# Shaping a minibinder against a Levilactobacillus flavodoxin-like domain-containing protein

Target sequence: MAVILVFSSPGETLLRGRPVPVMVGNTQRVATLIGQRLHLKPQAIVPQVPYPRTYAALLTRARQEQADQALPALEPLAPALLADPVWFLGYPVWFGDLPRPVVSLLHQAHPKVVLPFATHEGSGFGQSLTTLHQRVPTAQIYPGLPIRGSRVDRAACAVDHWLQQYSTSSLIKKEID

Starting binder: MSEKEIKRELIKKLEKLKEEVKKLGKENGIEEEAEDIADPIEYYISYLYDEIGEPQKTKKNGI

The binder's second helix lies across target Pro143, Leu145 and Pro146, with acidic side chains facing target Arg148, Arg151 and Arg154. Its tail passes target Ser123 and ends with Ile63 in a hydrophobic pocket formed by target Tyr55, Leu58, Leu59, Trp94 and Phe95. However plausible, all structures and binding effects here are predictions, not measurements.

## The helix face and tail

Problem: Does Tyr43Ile improve predicted binding, or is it a liability?

Solution: It improves predicted binding, giving a new lead. Isoleucine keeps the helix's contact with target Pro146 but loses Leu145. Binder Tyr47 trades packing against target Pro143 for a hydrogen bond to Gly144's backbone. The smaller side chain may seat the helix better.

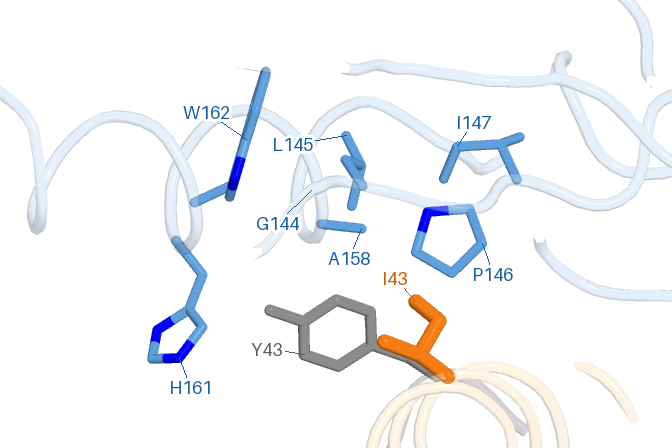
Tyr43Ile near target Leu145 and Pro146, with the old side chain gray, the new orange and target residues blue. Throughout, dashed lines are the polar contacts of just the one model drawn; the text goes by what most predictions agree on, which may be fewer bonds.

Problem: Relative to the current lead, would Asp36Glu, Gln56Lys and Ile63Phe be expected to raise or lower binding?

Solution: Lower it sharply, most likely. Binder Glu36 retains its salt bridges, Lys56 hydrogen-bonds to target Gly122's backbone, and Phe63 additionally reaches target Ala62 in the pocket. These contacts do not explain the drop.

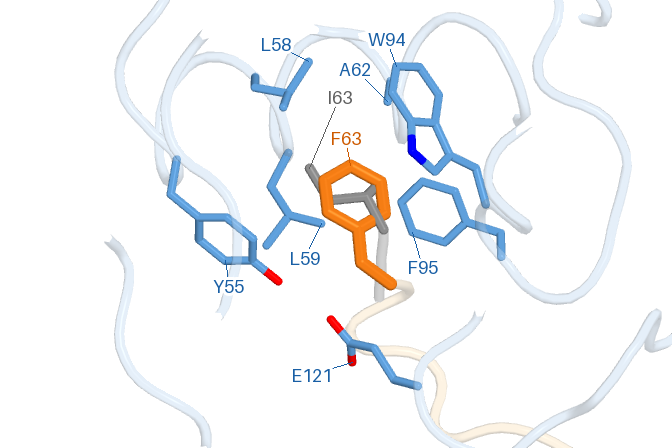
Ile63Phe among target Tyr55, Leu59, Ala62 and Trp94.

Problem: Are Gln56Gly and Asn61Pro tolerated without loss of predicted affinity?

Solution: No, much is lost, and no reliable pose emerges. In the lead's tail, Gln56 touches target Ser123 and Asn61 hydrogen-bonds to target Arg63. Glycine loosens a backbone and proline restricts it, so either could disturb this arrangement.

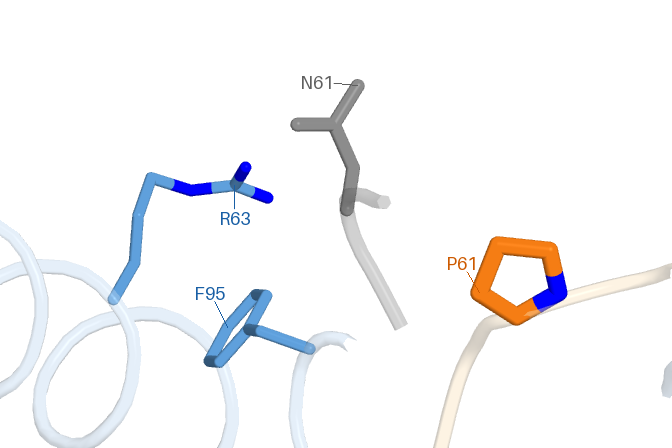
Asn61Pro overlaid on the earlier pose, near target Arg63 and Phe95.

Problem: Is the variant with Pro40Trp and Asp50His predicted to improve on the current lead?

Solution: Yes, and both mutations carry forward. Binder Pro40 has no steady partner, whereas tryptophan lies against target Cys157, Ala158 and His161. Further along the helix, position 50 moves from target Leu129 to Tyr142 and Pro143. Both rings plausibly bury more surface, though this step cannot separate their contributions.

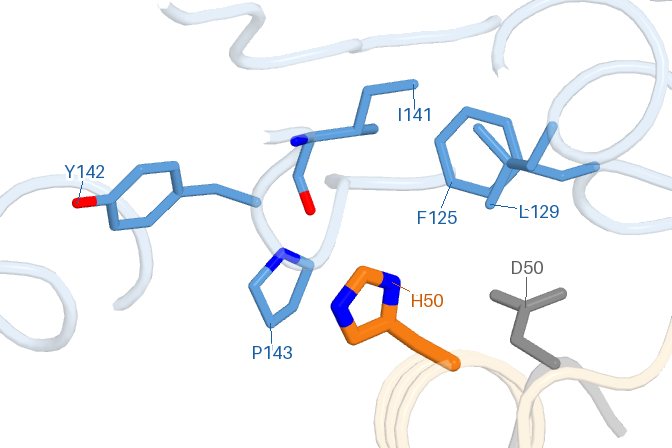
Asp50His near target Leu129, Tyr142 and Pro143.

Problem: Do Asp36Glu, Ser46Phe and Gln56His improve predicted binding, or are they a liability?

Solution: Together they are a large liability. Binder Phe46 adds contact with target Ser123 and Gly124, but position 36 loses its salt bridges to target Arg151 and Arg154. Position 56 also loses the lead's backbone hydrogen bond with target Gly126. The extra packing apparently cannot replace these polar links.

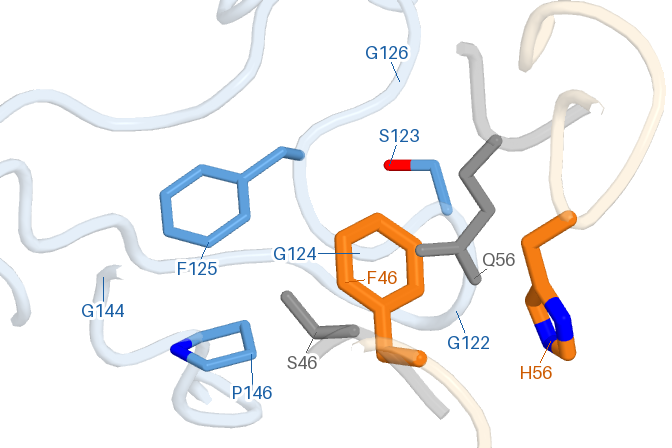
Ser46Phe and Gln56His near target Ser123, Gly126 and Pro146.

Problem: Would Trp40Leu, Tyr47Met and His50Ile be expected to raise or lower binding?

Solution: Lower it, most likely. Binder Leu40 no longer reaches target Cys157, Ile50 exchanges target Tyr142 for Leu129, and Met47 stays against target Pro143. Aliphatic side chains may cover this surface less well than the rings do.

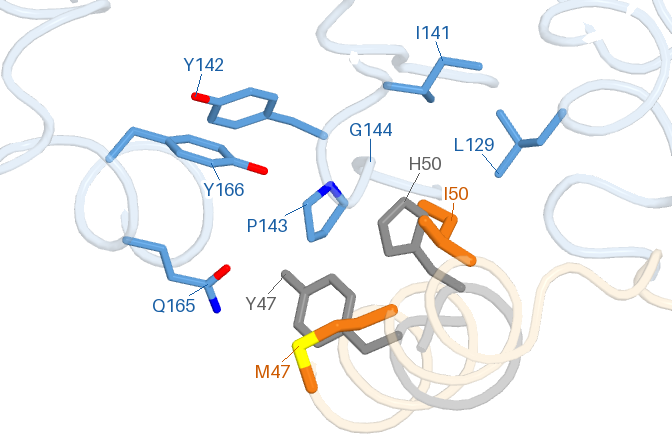
His50Ile and Tyr47Met near target Leu129, Tyr142 and Pro143.

Problem: Are Trp40Asp, Ser46Glu and Asn61Met tolerated without loss of predicted affinity?

Solution: No, it falls steeply, and the binder's placement becomes uncertain. Carboxylates probably suit neither Trp40's spot against target Ala158 nor Ser46's against target Pro146, since burying charge is costly. The replaced Asn61 only grazes target Phe95.

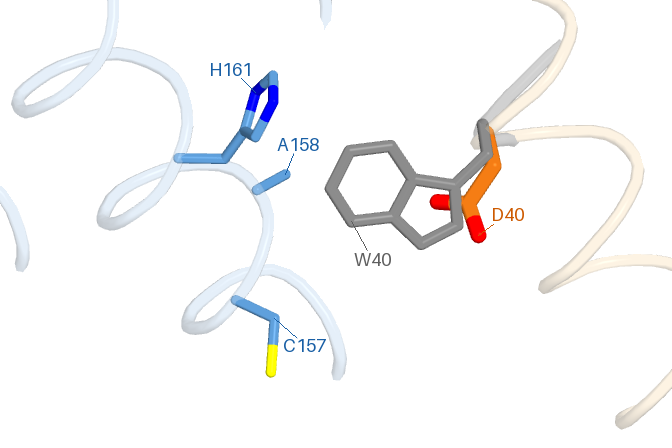
Trp40Asp overlaid on the earlier pose, near target Cys157, Ala158 and His161.

Problem: Is the variant with Glu32Lys, Asp36Glu and Ile63Phe predicted to be an improvement?

Solution: No, it is a long step backward, with no dependable pose. Binder Glu32 and Asp36 pair with target Arg151 and Arg154, which could repel lysine. However, the other two mutations also appear in an earlier large loss, so charge reversal need not be the cause.

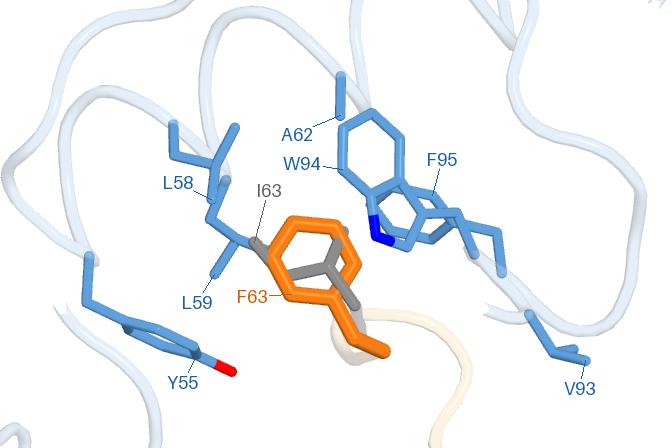
Ile63Phe with target Tyr55, Leu58, Trp94 and Phe95.

## The helix and adjoining loop

Problem: Do His50Tyr, Pro55Glu and Gly62Ser improve predicted binding, or are they a liability?

Solution: They are a liability. Binder Tyr50 hydrogen-bonds to target Ile141's backbone and Glu55 to target Thr130, while Ser62 preserves the backbone bond with target Phe95. Binder Gln56 loses its bond with target Gly126, which may offset the gains.

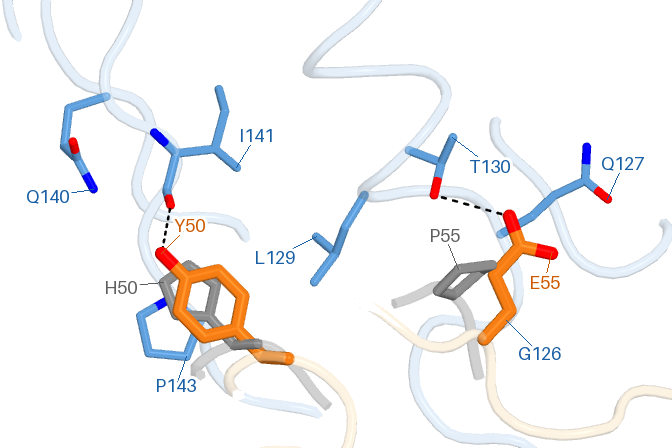
His50Tyr and Pro55Glu near target Gln127, Thr130 and Ile141.

Problem: Would His50Val and Pro55His be expected to raise or lower binding?

Solution: Neither; it likely stays about the same. The pose shifts, with position 50 leaving target Tyr142 and Pro143 for Leu129. Binder His55 meets target Gly126 and Gln127 and hydrogen-bonds to Thr130, all of which proline only skims, perhaps compensating.

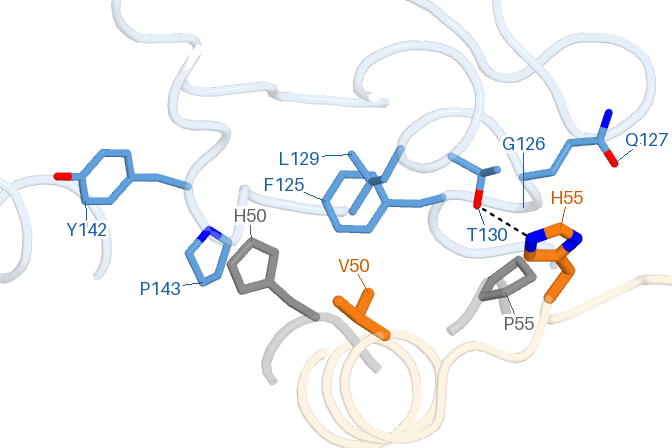
Pro55His and His50Val near target Gln127, Leu129 and Thr130.

Problem: Are Asp39Glu, Glu42Phe and Ser46Thr tolerated without loss of predicted affinity?

Solution: Yes, it is roughly unchanged, and the current lead stays. Binder Phe42 adds packing against target Gly124 and Pro146, and Thr46 against target Phe125. This may balance the loss of position 39's salt bridge to target Arg151 and Gln56's backbone bond.

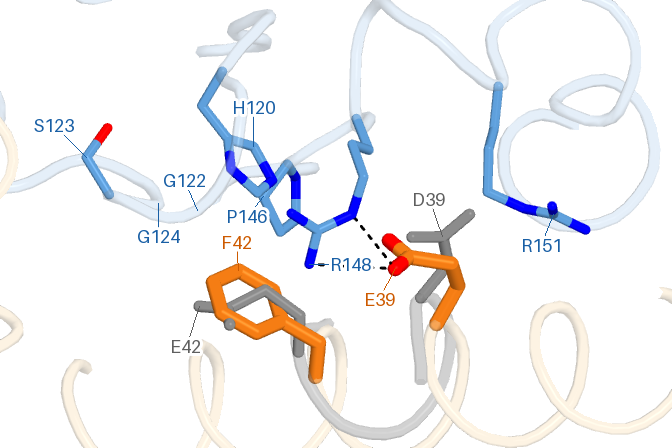
Glu42Phe and Asp39Glu near target His120, Arg148 and Arg151.

Problem: Is the variant with Tyr47Lys, Lys57Pro and Gly62Glu predicted to improve on the current lead?

Solution: Yes, and it becomes the lead. The new side chains touch little: Lys47 brushes target Pro143, Pro57 brushes target Ser123, and Glu62 keeps the backbone bond with target Phe95. However, binder His50, Gln56 and Thr58 gain packing against target Ile141, Ser123 and Gly96, respectively. Proline may stiffen the loop, but its effect is not isolated.

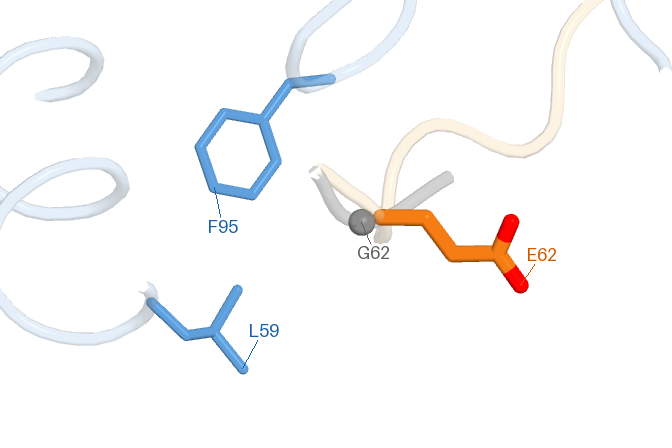
Gly62Glu beside target Leu59 and Phe95.

Problem: Do Ser46His, His50Phe and Pro57Lys improve predicted binding, or are they a liability?

Solution: They are a liability. Binder His46 gains a hydrogen bond to target Pro143's backbone, but Phe50 cannot make the one His50 now donates to target Ile141. Binder Gln56 also loses its hold on target Ser123 and Gly126, possibly reflecting a looser loop.

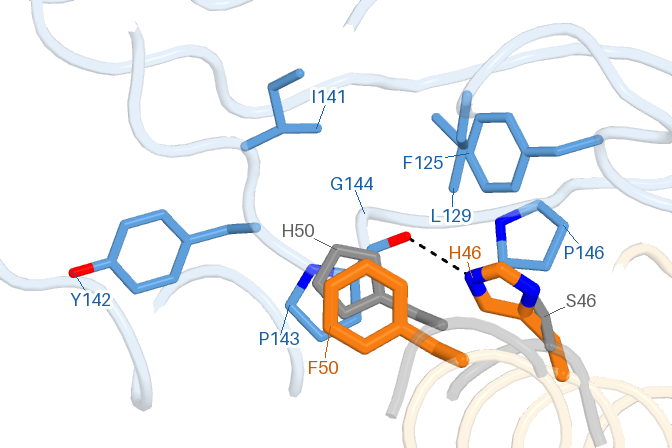
His50Phe and Ser46His near target Phe125, Ile141 and Pro143.

## The tail's tip and helix flank

Problem: Would Tyr44Gln, Lys60His and Ile63Ser be expected to raise or lower binding?

Solution: Lower it greatly, most likely. None of the new residues holds a steady contact. Binder Tyr44 and Lys60 only skim the target, whereas Ile63 occupies the hydrophobic pocket, so small, polar serine is the likeliest cause.

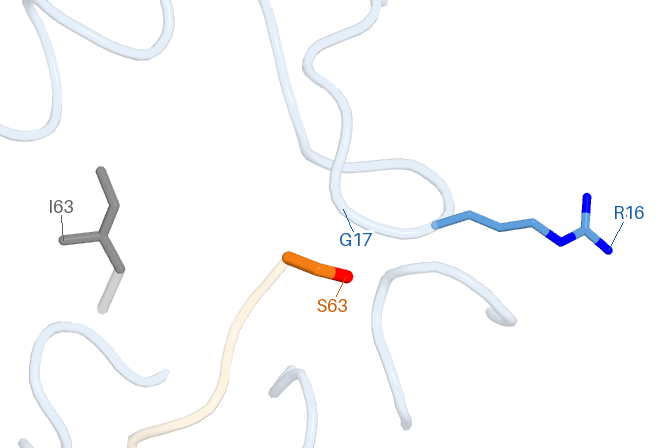
Ile63Ser near target Arg16 and Gly17, with the old binder overlaid on the new pose.

Problem: Is Ile41Leu tolerated without loss of predicted affinity?

Solution: Yes, it is about unchanged, and the mutation is not kept. Neither side chain steadily touches the target from this helix position, which probably explains the indifference.

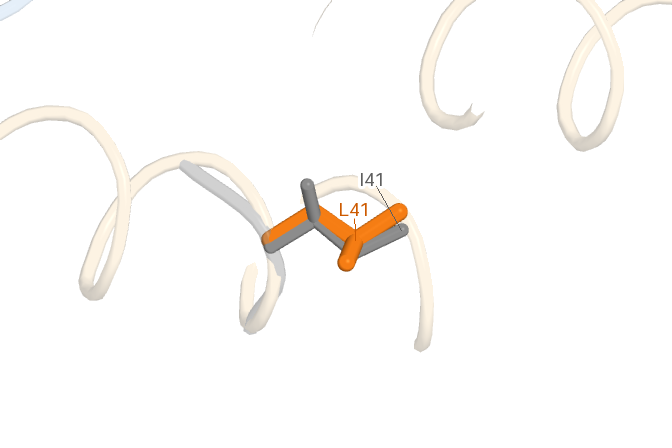
Ile41Leu, with no target residue close enough to draw.

## The arginine patch and loop

Problem: Is the variant with Glu35Trp and Asp39Leu predicted to be an improvement?

Solution: No, it is roughly equal, so the current lead stays. Both helix positions lose their salt bridges, but Trp35 lies against target Arg148 and Arg151. Aromatic rings can interact favorably with arginine, which may compensate.

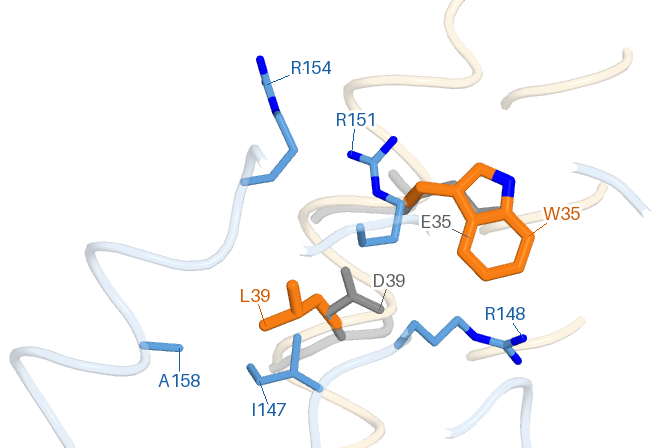
Asp39Leu and Glu35Trp near target Arg148, Arg151 and Arg154.

Problem: Are His50Leu, Gln56Lys and Thr58Ile tolerated without loss of predicted affinity?

Solution: No, the loss is large and the pose unresolved. Leucine cannot reproduce His50's hydrogen bond to target Ile141, and the loop mutations may upset the close fit against target Gly96, Ser123 and Gly126.

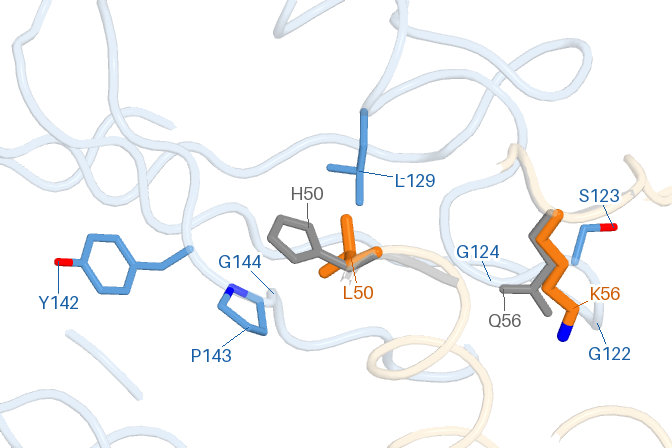
His50Leu and Gln56Lys overlaid on the earlier pose, near target Ser123, Tyr142 and Pro143.

## The whole interface

The best design carries Pro40Trp, Tyr43Ile, Tyr47Lys, Asp50His, Lys57Pro and Gly62Glu, and is predicted to bind far better than the start.

Its sequence: MSEKEIKRELIKKLEKLKEEVKKLGKENGIEEEAEDIADWIEIYISKLYHEIGEPQPTKKNEI

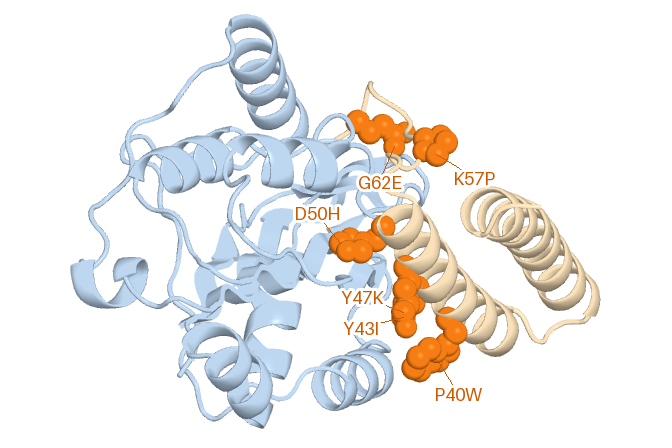
The final complex, with the target pale blue, the binder pale orange and mutated side chains as orange spheres.

On the binder's helix, the predictions favor compact, hydrophobic Ile43 over target Leu145 and Pro146, the only gain traced to a single mutation. They also favor a broad ring at 40 and histidine at 50, which both packs and hydrogen-bonds, although valine is tolerated alongside Pro55His. Acids at binder 32 and 36 suit the target's arginines, while those at 35 and 39 are replaceable.

In the tail, they favor Gln56 and Thr58 against target Ser123 and Gly126, a backbone bond from position 62 to target Phe95, and aliphatic Ile63 in the pocket. Every variant altering binder Asp36, Gln56 or Ile63 fares far worse, though always with other mutations present. With the same caveat, the predictions advise against positive charge at binder 32 and acids at 40 and 46.